# A helical minibinder against an anti-sigma factor antagonist

The target is a bacterial anti-sigma factor antagonist, and the binder is a 79-residue miniprotein. All structures and binding effects described here come from computation, not experiment.

Target: MLEINIKGNSDFSMCRPSGEIDAYTVDEFRDALSSLATVSKLLIDLSDVPFMDSAGLGALIGSIRKAGENNGQIVVSCERESLLGLLKTTGFDQIVTVTESVNDALDVLGESQDR

Starting design: SEELRRRLRIIEAFQRFIISLYRRYRRRKRGDEEDELDEELAELSDDEFDELMAEKFEILLRMYREVVELLEEEEEEEQ

A model of the two together, with the target as the first chain:
Amino acid sequence: MLEINIKGNSDFSMCRPSGEIDAYTVDEFRDALSSLATVSKLLIDLSDVPFMDSAGLGALIGSIRKAGENNGQIVVSCERESLLGLLKTTGFDQIVTVTESVNDALDVLGESQDR
Amino acid sequence: SEELRRRLRIIEAFQRFIISLYRRYRRRKRGDEEDELDEELAELSDDEFDELMAEKFEILLRMYREVVELLEEEEEEEQ
Repeated sequence: MLEINIKGNSDFSMCRPSGEIDAYTVDEFRDALSSLATVSKLLIDLSDVPFMDSAGLGALIGSIRKAGENNGQIVVSCERESLLGLLKTTGFDQIVTVTESVNDALDVLGESQDR
Repeated sequence: SEELRRRLRIIEAFQRFIISLYRRYRRRKRGDEEDELDEELAELSDDEFDELMAEKFEILLRMYREVVELLEEEEEEEQ
């Protein structure tokens, strides 16, 4: 089961999936990311994702690519060490900003306000 | 062990290759085609490219799983 929480508007949105992203759930993840393709600033928070396979990484590639095509900004946050390690092992931190906390991601996007 | 270090070096090289595919695909859309790989990437639709990347990541992750299995076997032999 994958649950996806999306908050925000066309200027800034946060997408927070919860659950495993694999062949059984990746379509839900991809659909959510497609719905956010035109948002100016996108934060993808993977902190509640305990596992992601290669299909999930492919969906992330698509989101990162679309953001670049739309002159949008995208940041990935991940507080879970196992998934953070996966992103570093696959080289994702070389093509998108990956932060270890949501607050750092908000700083990168310029959305860090009094909280 | 030397075998584990060699496998890890191969994995690192493959990761760099995967990242280079992404960077070439992005550059290709700007009209910076300079070799046969760029031309081959230019023929892919966006969905086909994203699938190619997923396939390469699957191979990379399999290589890592094989290294982990080898490490576990070496640890058992030492006991």

The binder lays helices 1 and 3 across a largely helical face of the target. Its I19, Y22, M53, F57 and L60 cover a nonpolar patch formed by target L57, I61, T90, G91, F92 and I95. On one side, binder Q15 and R23 make hydrogen bonds around target T89 and Q94. On the other, binder D46 and D50 pair with target R65.

Each candidate is built from the current lead, the best design so far, and compared with it. Substitutions always refer to the binder.

## The polar edges and the central patch

The first candidate is Q15S/D50K. Q15 hydrogen-bonds to the target's T89 backbone and Q94 while resting on T90 and G91, and D50 forms a salt bridge with target R65. It scores far below the starting design, with no reliable binding arrangement. Serine is probably too short to replace glutamine, and lysine would face a like charge.

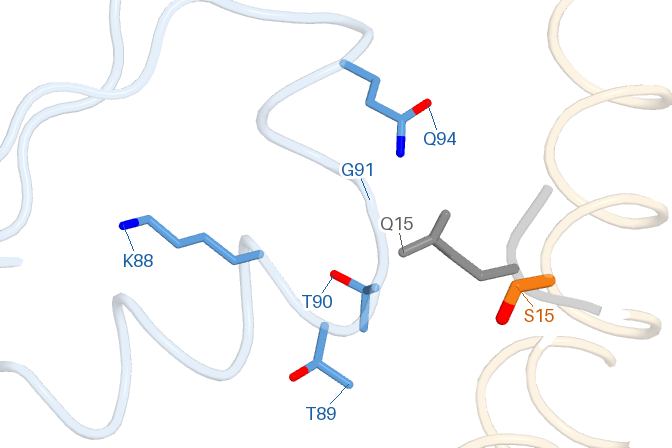
Q15S is overlaid on the lead's pose near target T89, T90, G91 and Q94, with the old side chain gray, the new one orange and target residues blue. In every panel, a dashed line is a polar contact in that particular model; some don't hold up in repeat predictions, and the text doesn't count them.

Q15Y/F49Y alters the same glutamine, along with a phenylalanine that only grazes target I61. This is a much poorer predicted binder, and its placement is uncertain. A rigid ring may fit badly at position 15, though the hydroxyl added at 49 could also matter.

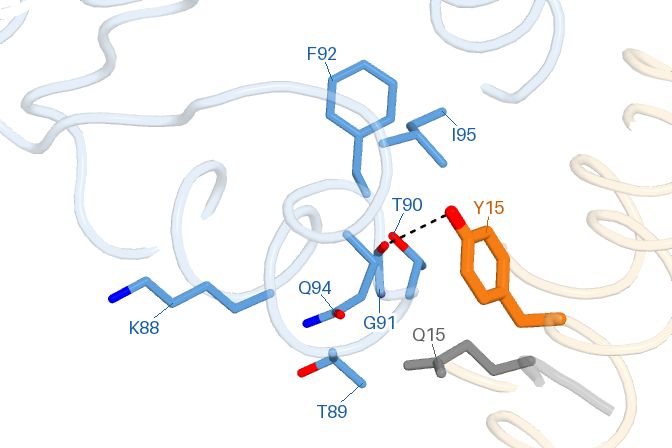
Q15Y is shown with target K88 to F92, Q94 and I95.

I19F/Y22F/F57L/L61R reworks the nonpolar surface. I19 touches target G91 and I95, Y22 touches I61 and I95, F57 spans L57, I61, T90 and F92, and binder L61 meets target L86. The candidate scores far below the lead. F19 and F22 spread over more of the target, and R61 bonds to the target's M52 backbone. However, the leucine at 57 no longer reaches target L57 or T90, and binder R23 loses its hydrogen bond. The added contacts apparently cannot offset these losses.

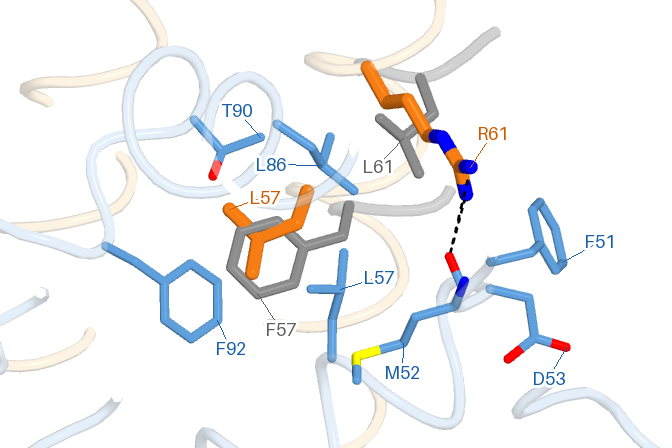
F57L and L61R are shown with target M52, L57, L86, T90 and F92.

Q15S/F57T/E58Q/Y64N changes Q15 and F57 together with E58, which brushes target S54, and Y64, which rests on target T89. Predicted binding is much poorer, and no dependable pose emerges. Threonine plausibly leaves much of the phenylalanine's space empty, but its effect is not isolated.

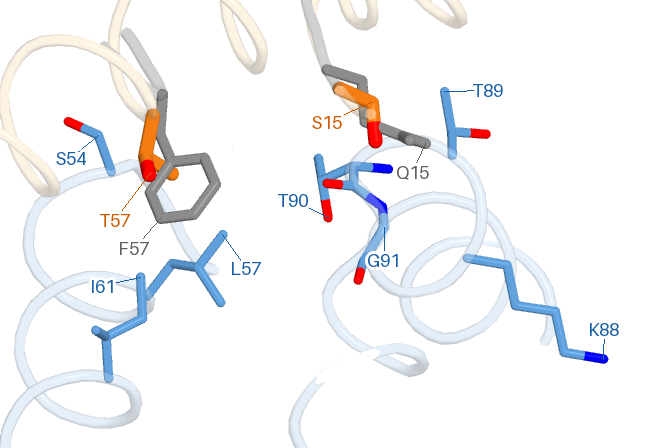
F57T and Q15S are shown with target L57, I61, T89, T90 and G91.

## The threonine pair and the arginine flank

In R23K/L60K, lysines replace an arginine bonded to the target's Q94 backbone and a leucine lying against target T90. The pair scores far below the lead. K23 makes no lasting contact. K60 stays on T90 and bonds to the T89 backbone, while binder Q15 loses its hold on both threonines, suggesting that the lysine displaces it.

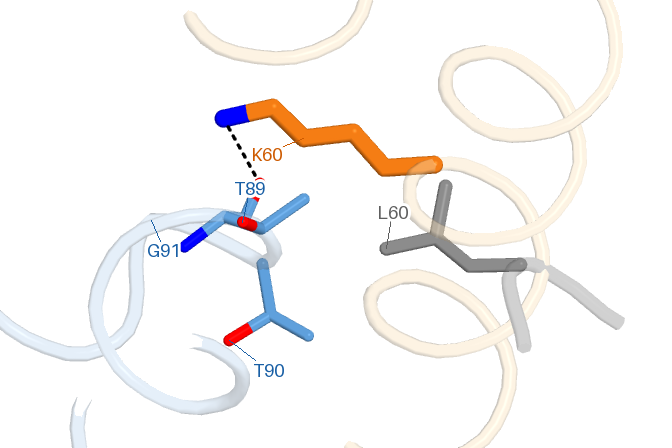
L60K is shown with target T89, T90 and G91.

D46E/D50M/F57L/E58K changes both partners of target R65, the central F57 and the peripheral E58. Besides pairing with and lying against R65, D46 sits close to the like-charged target E69. The result is a much poorer predicted binder with no settled position. Losing the charge at 50 and the ring at 57 are both plausible causes.

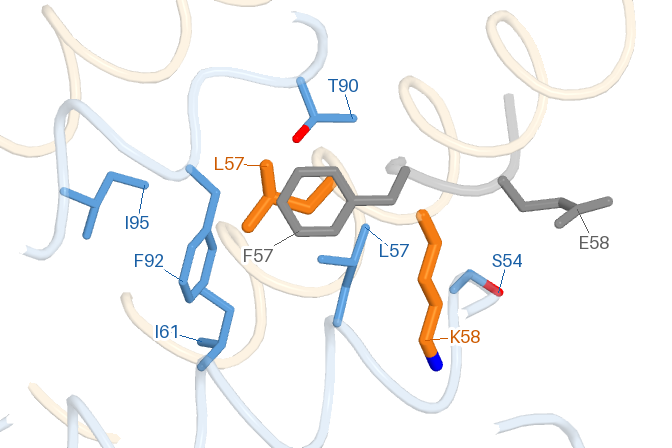
F57L and E58K are shown with target S54, L57, I61, T90 and F92.

A54R/F57E/L61F/Y64R runs along helix 3, from A54, which skims target S54, A55 and G58, through the residues covering the central patch, L86 and T89. It scores far below the lead and cannot be placed with confidence. Glutamate at 57 would bury a charge among nonpolar groups, which is usually costly.

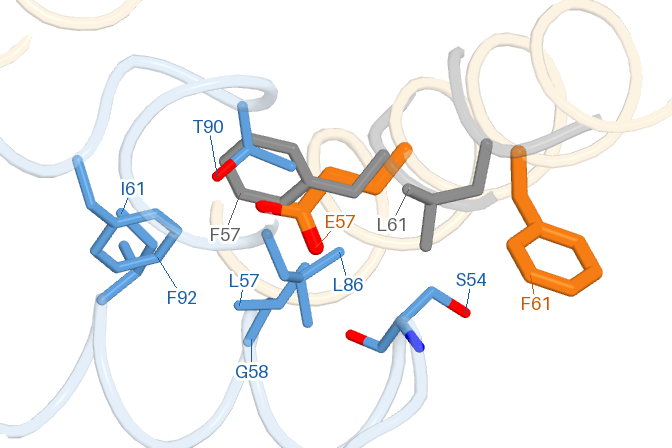
F57E and L61F are overlaid on the lead's pose near target L57, I61, L86, T90 and F92.

I19G/Y22M/D50E/L60S replaces three residues covering the nonpolar patch and lengthens the acid paired with target R65. This too is a far poorer predicted binder. E50 keeps that salt bridge and adds one to target R30, M22 still covers target I61 and I95, and S60 bonds to the target's T89 backbone. But G19 hardly reaches the target, and binder Q15 and R23 both lose their bonds to Q94. Removing the side chain at 19 may loosen this edge.

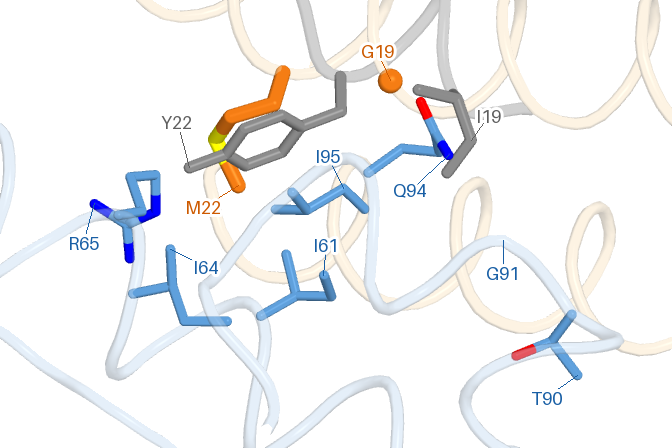
Y22M and I19G are shown with target I61, R65, G91, Q94 and I95.

D46G/E58K removes the acid lying by target R65 and E69 and reverses the charge near target S54. It scores above the starting design and becomes the current lead. G46 hydrogen-bonds to R65 through its backbone, binder F49 settles onto target I61, and K58 still only brushes S54. Relief of repulsion from E69 is a likely reason, with D50 preserving a salt bridge to R65, although neither substitution is tested alone.

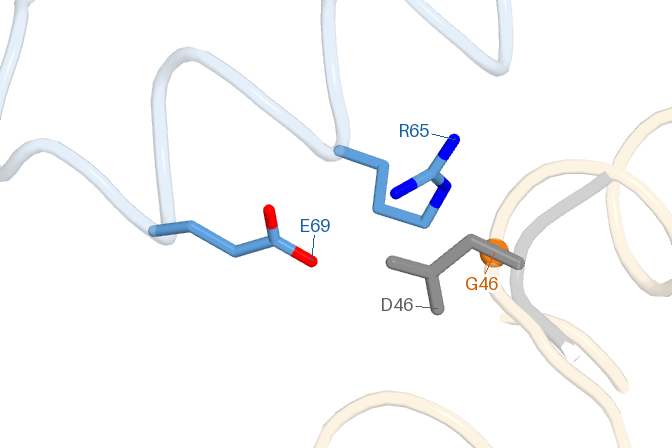
D46G is shown with target R65 and E69.

## The paired helices

With G46 and K58 carried forward, I19V/F57D trims the residue on target G91 and I95 and replaces the central ring with an acid. It scores far below the new lead, without a trustworthy pose. As with glutamate, a buried charge at 57 is the likelier problem.

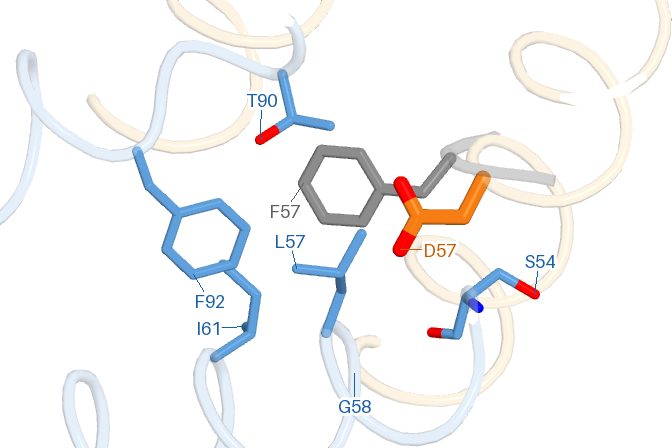
F57D is overlaid on the lead's pose near target L57, I61, T90 and F92.

Y22V/F49V/A54N/L61F alters two aromatic residues on target I61, the alanine near target G58 and the leucine on target L86. Predicted binding is much poorer, and the placement is unresolved. The valines may uncover I61, while the larger groups at 54 and 61 may crowd the interface.

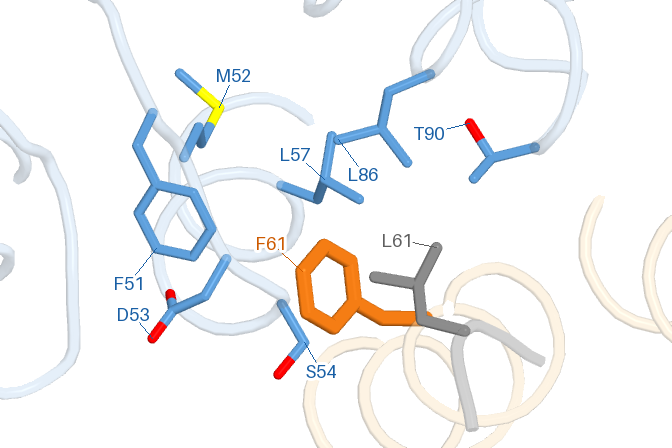
L61F is shown with target F51 to S54, L57, L86 and T90.

Q15M/R23K/F49K/Y64F changes the residues bonded to target Q94 and those resting on target I61 and T89. In this lead, Q15 also bonds to the target's K88 backbone. The candidate scores far below the lead and finds no convincing pose. Lost hydrogen bonds and a charge beside I61 could each contribute.

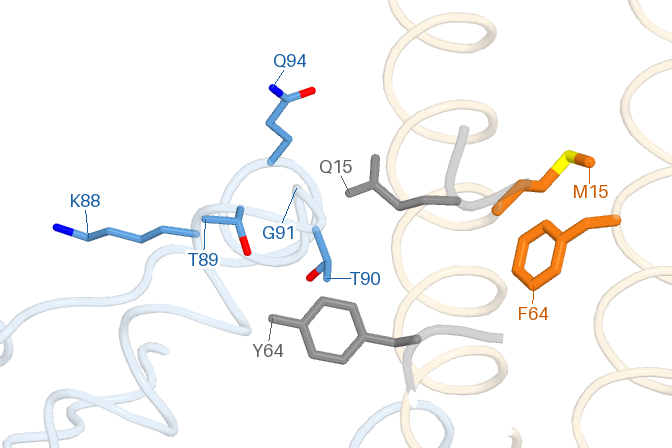
Q15M and Y64F are shown with target K88 to G91 and Q94.

## Helix 1 and the rim

Q15R/F17Y/I19V/K29R changes Q15 and I19, both over target G91, plus F17, which has no regular contact, and K29, which grazes target E69. It scores about level with the lead, which stays in place. R15 loses the hydrogen bonds but still lies on target T90 and G91, and V19 touches G91 and Q94. Neither Y17 nor R29 engages the target. Covering this edge may therefore matter more than the particular bonds.

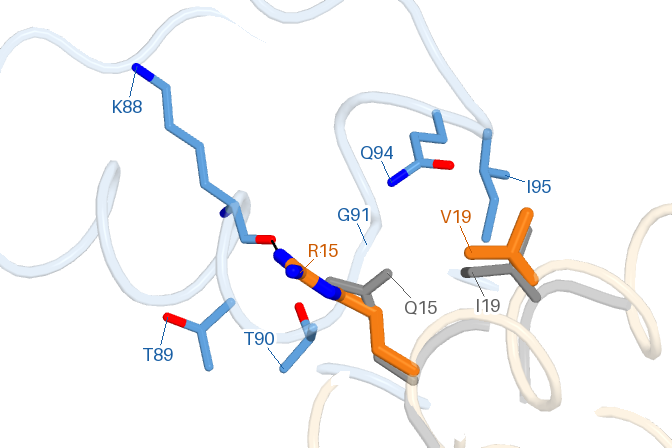
Q15R and I19V are shown with target T89, T90, G91, Q94 and I95.

Q15H/D47N/D50L/F57W replaces Q15 and F57, along with D47, which just reaches target R65, and D50, its salt-bridge partner. This is a much poorer predicted binder of uncertain orientation. R65 loses its neighbouring acids, and tryptophan may be too bulky for the central patch.

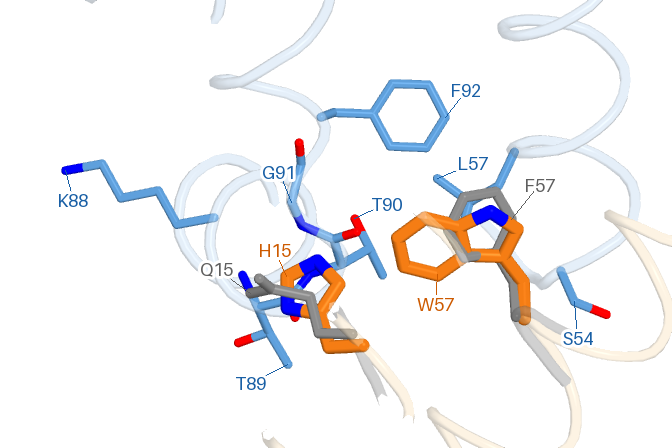
F57W and Q15H are overlaid on the lead's pose near target L57, T89, T90, G91 and F92.

Q15N/A54G shortens the glutamine over target T90 and G91 and removes the methyl near target S54, A55 and G58. It scores below the lead. N15 retains only the bond to the T89 backbone, and binder F49 leaves target I61, although Y22 gains contact with R65. Shorter reach at 15 fits the loss, but glycine may also weaken helix 3.

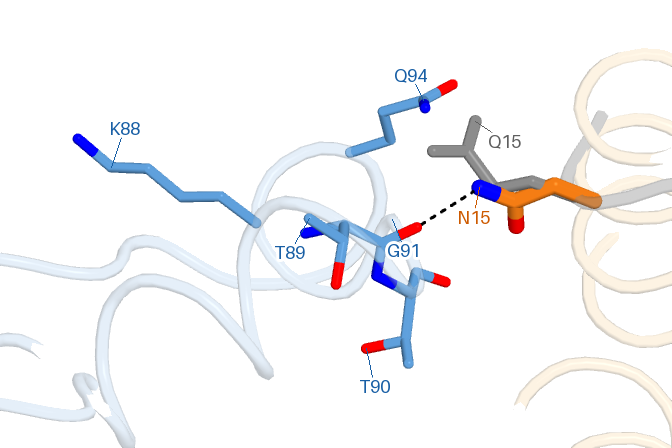
Q15N is shown with target K88 to G91 and Q94.

R23W/R26M/K29N/Y64N replaces the arginine bonded to target Q94, an arginine without a stable contact, the lysine near target E69 and the tyrosine on target T89. It is a better predicted binder and becomes the lead. W23 lies on target I95, and M26 covers target R65 and G68. Binder Y22 also reaches R65, and binder R28 forms a salt bridge with E69, while N29 and N64 make little or no contact. Wider nonpolar coverage and the new charge pair probably help, though no single substitution can be credited.

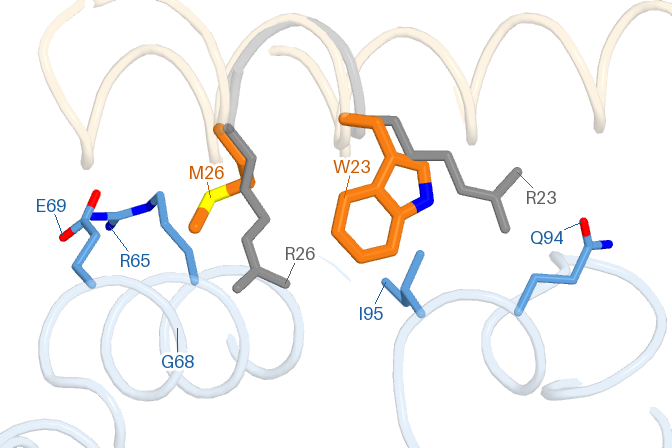
R26M and R23W are shown with target R65, G68, E69, Q94 and I95.

## The assembled complex

The best design overall carries R23W/R26M/K29N/D46G/E58K/Y64N. It scores far above the starting design, and its interface is predicted with confidence.

Final design: SEELRRRLRIIEAFQRFIISLYWRYMRRNRGDEEDELDEELAELSGDEFDELMAEKFKILLRMNREVVELLEEEEEEEQ

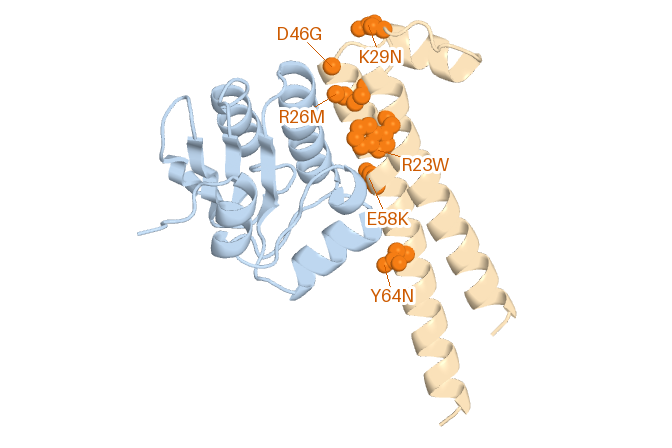
The final complex has the target in pale blue and the binder in pale orange, with side chains that differ from the start as orange spheres.

## What the target asks of a binder

The predictions favor continuous nonpolar coverage of target L57, I61, F92 and I95, with binder F57 at the centre and I19, Y22, F49, M53, L60 and L61 around it. Every candidate replacing F57 scores far lower, though each carries other changes. Position 15 appears to need a long, flexible polar side chain, glutamine or arginine, lying over target T90 and G91.

At the rim, the predictions favor an acid at 50 for target R65, glycine at 46, and R28 opposite target E69. Tryptophan at 23 and methionine at 26 extend the covered surface, and the tyrosine at 64 appears dispensable. They argue against charges on the central patch, stripping the side chains at 15, 19 or 60 down to serine or glycine, and gaining peripheral contacts at the expense of the core.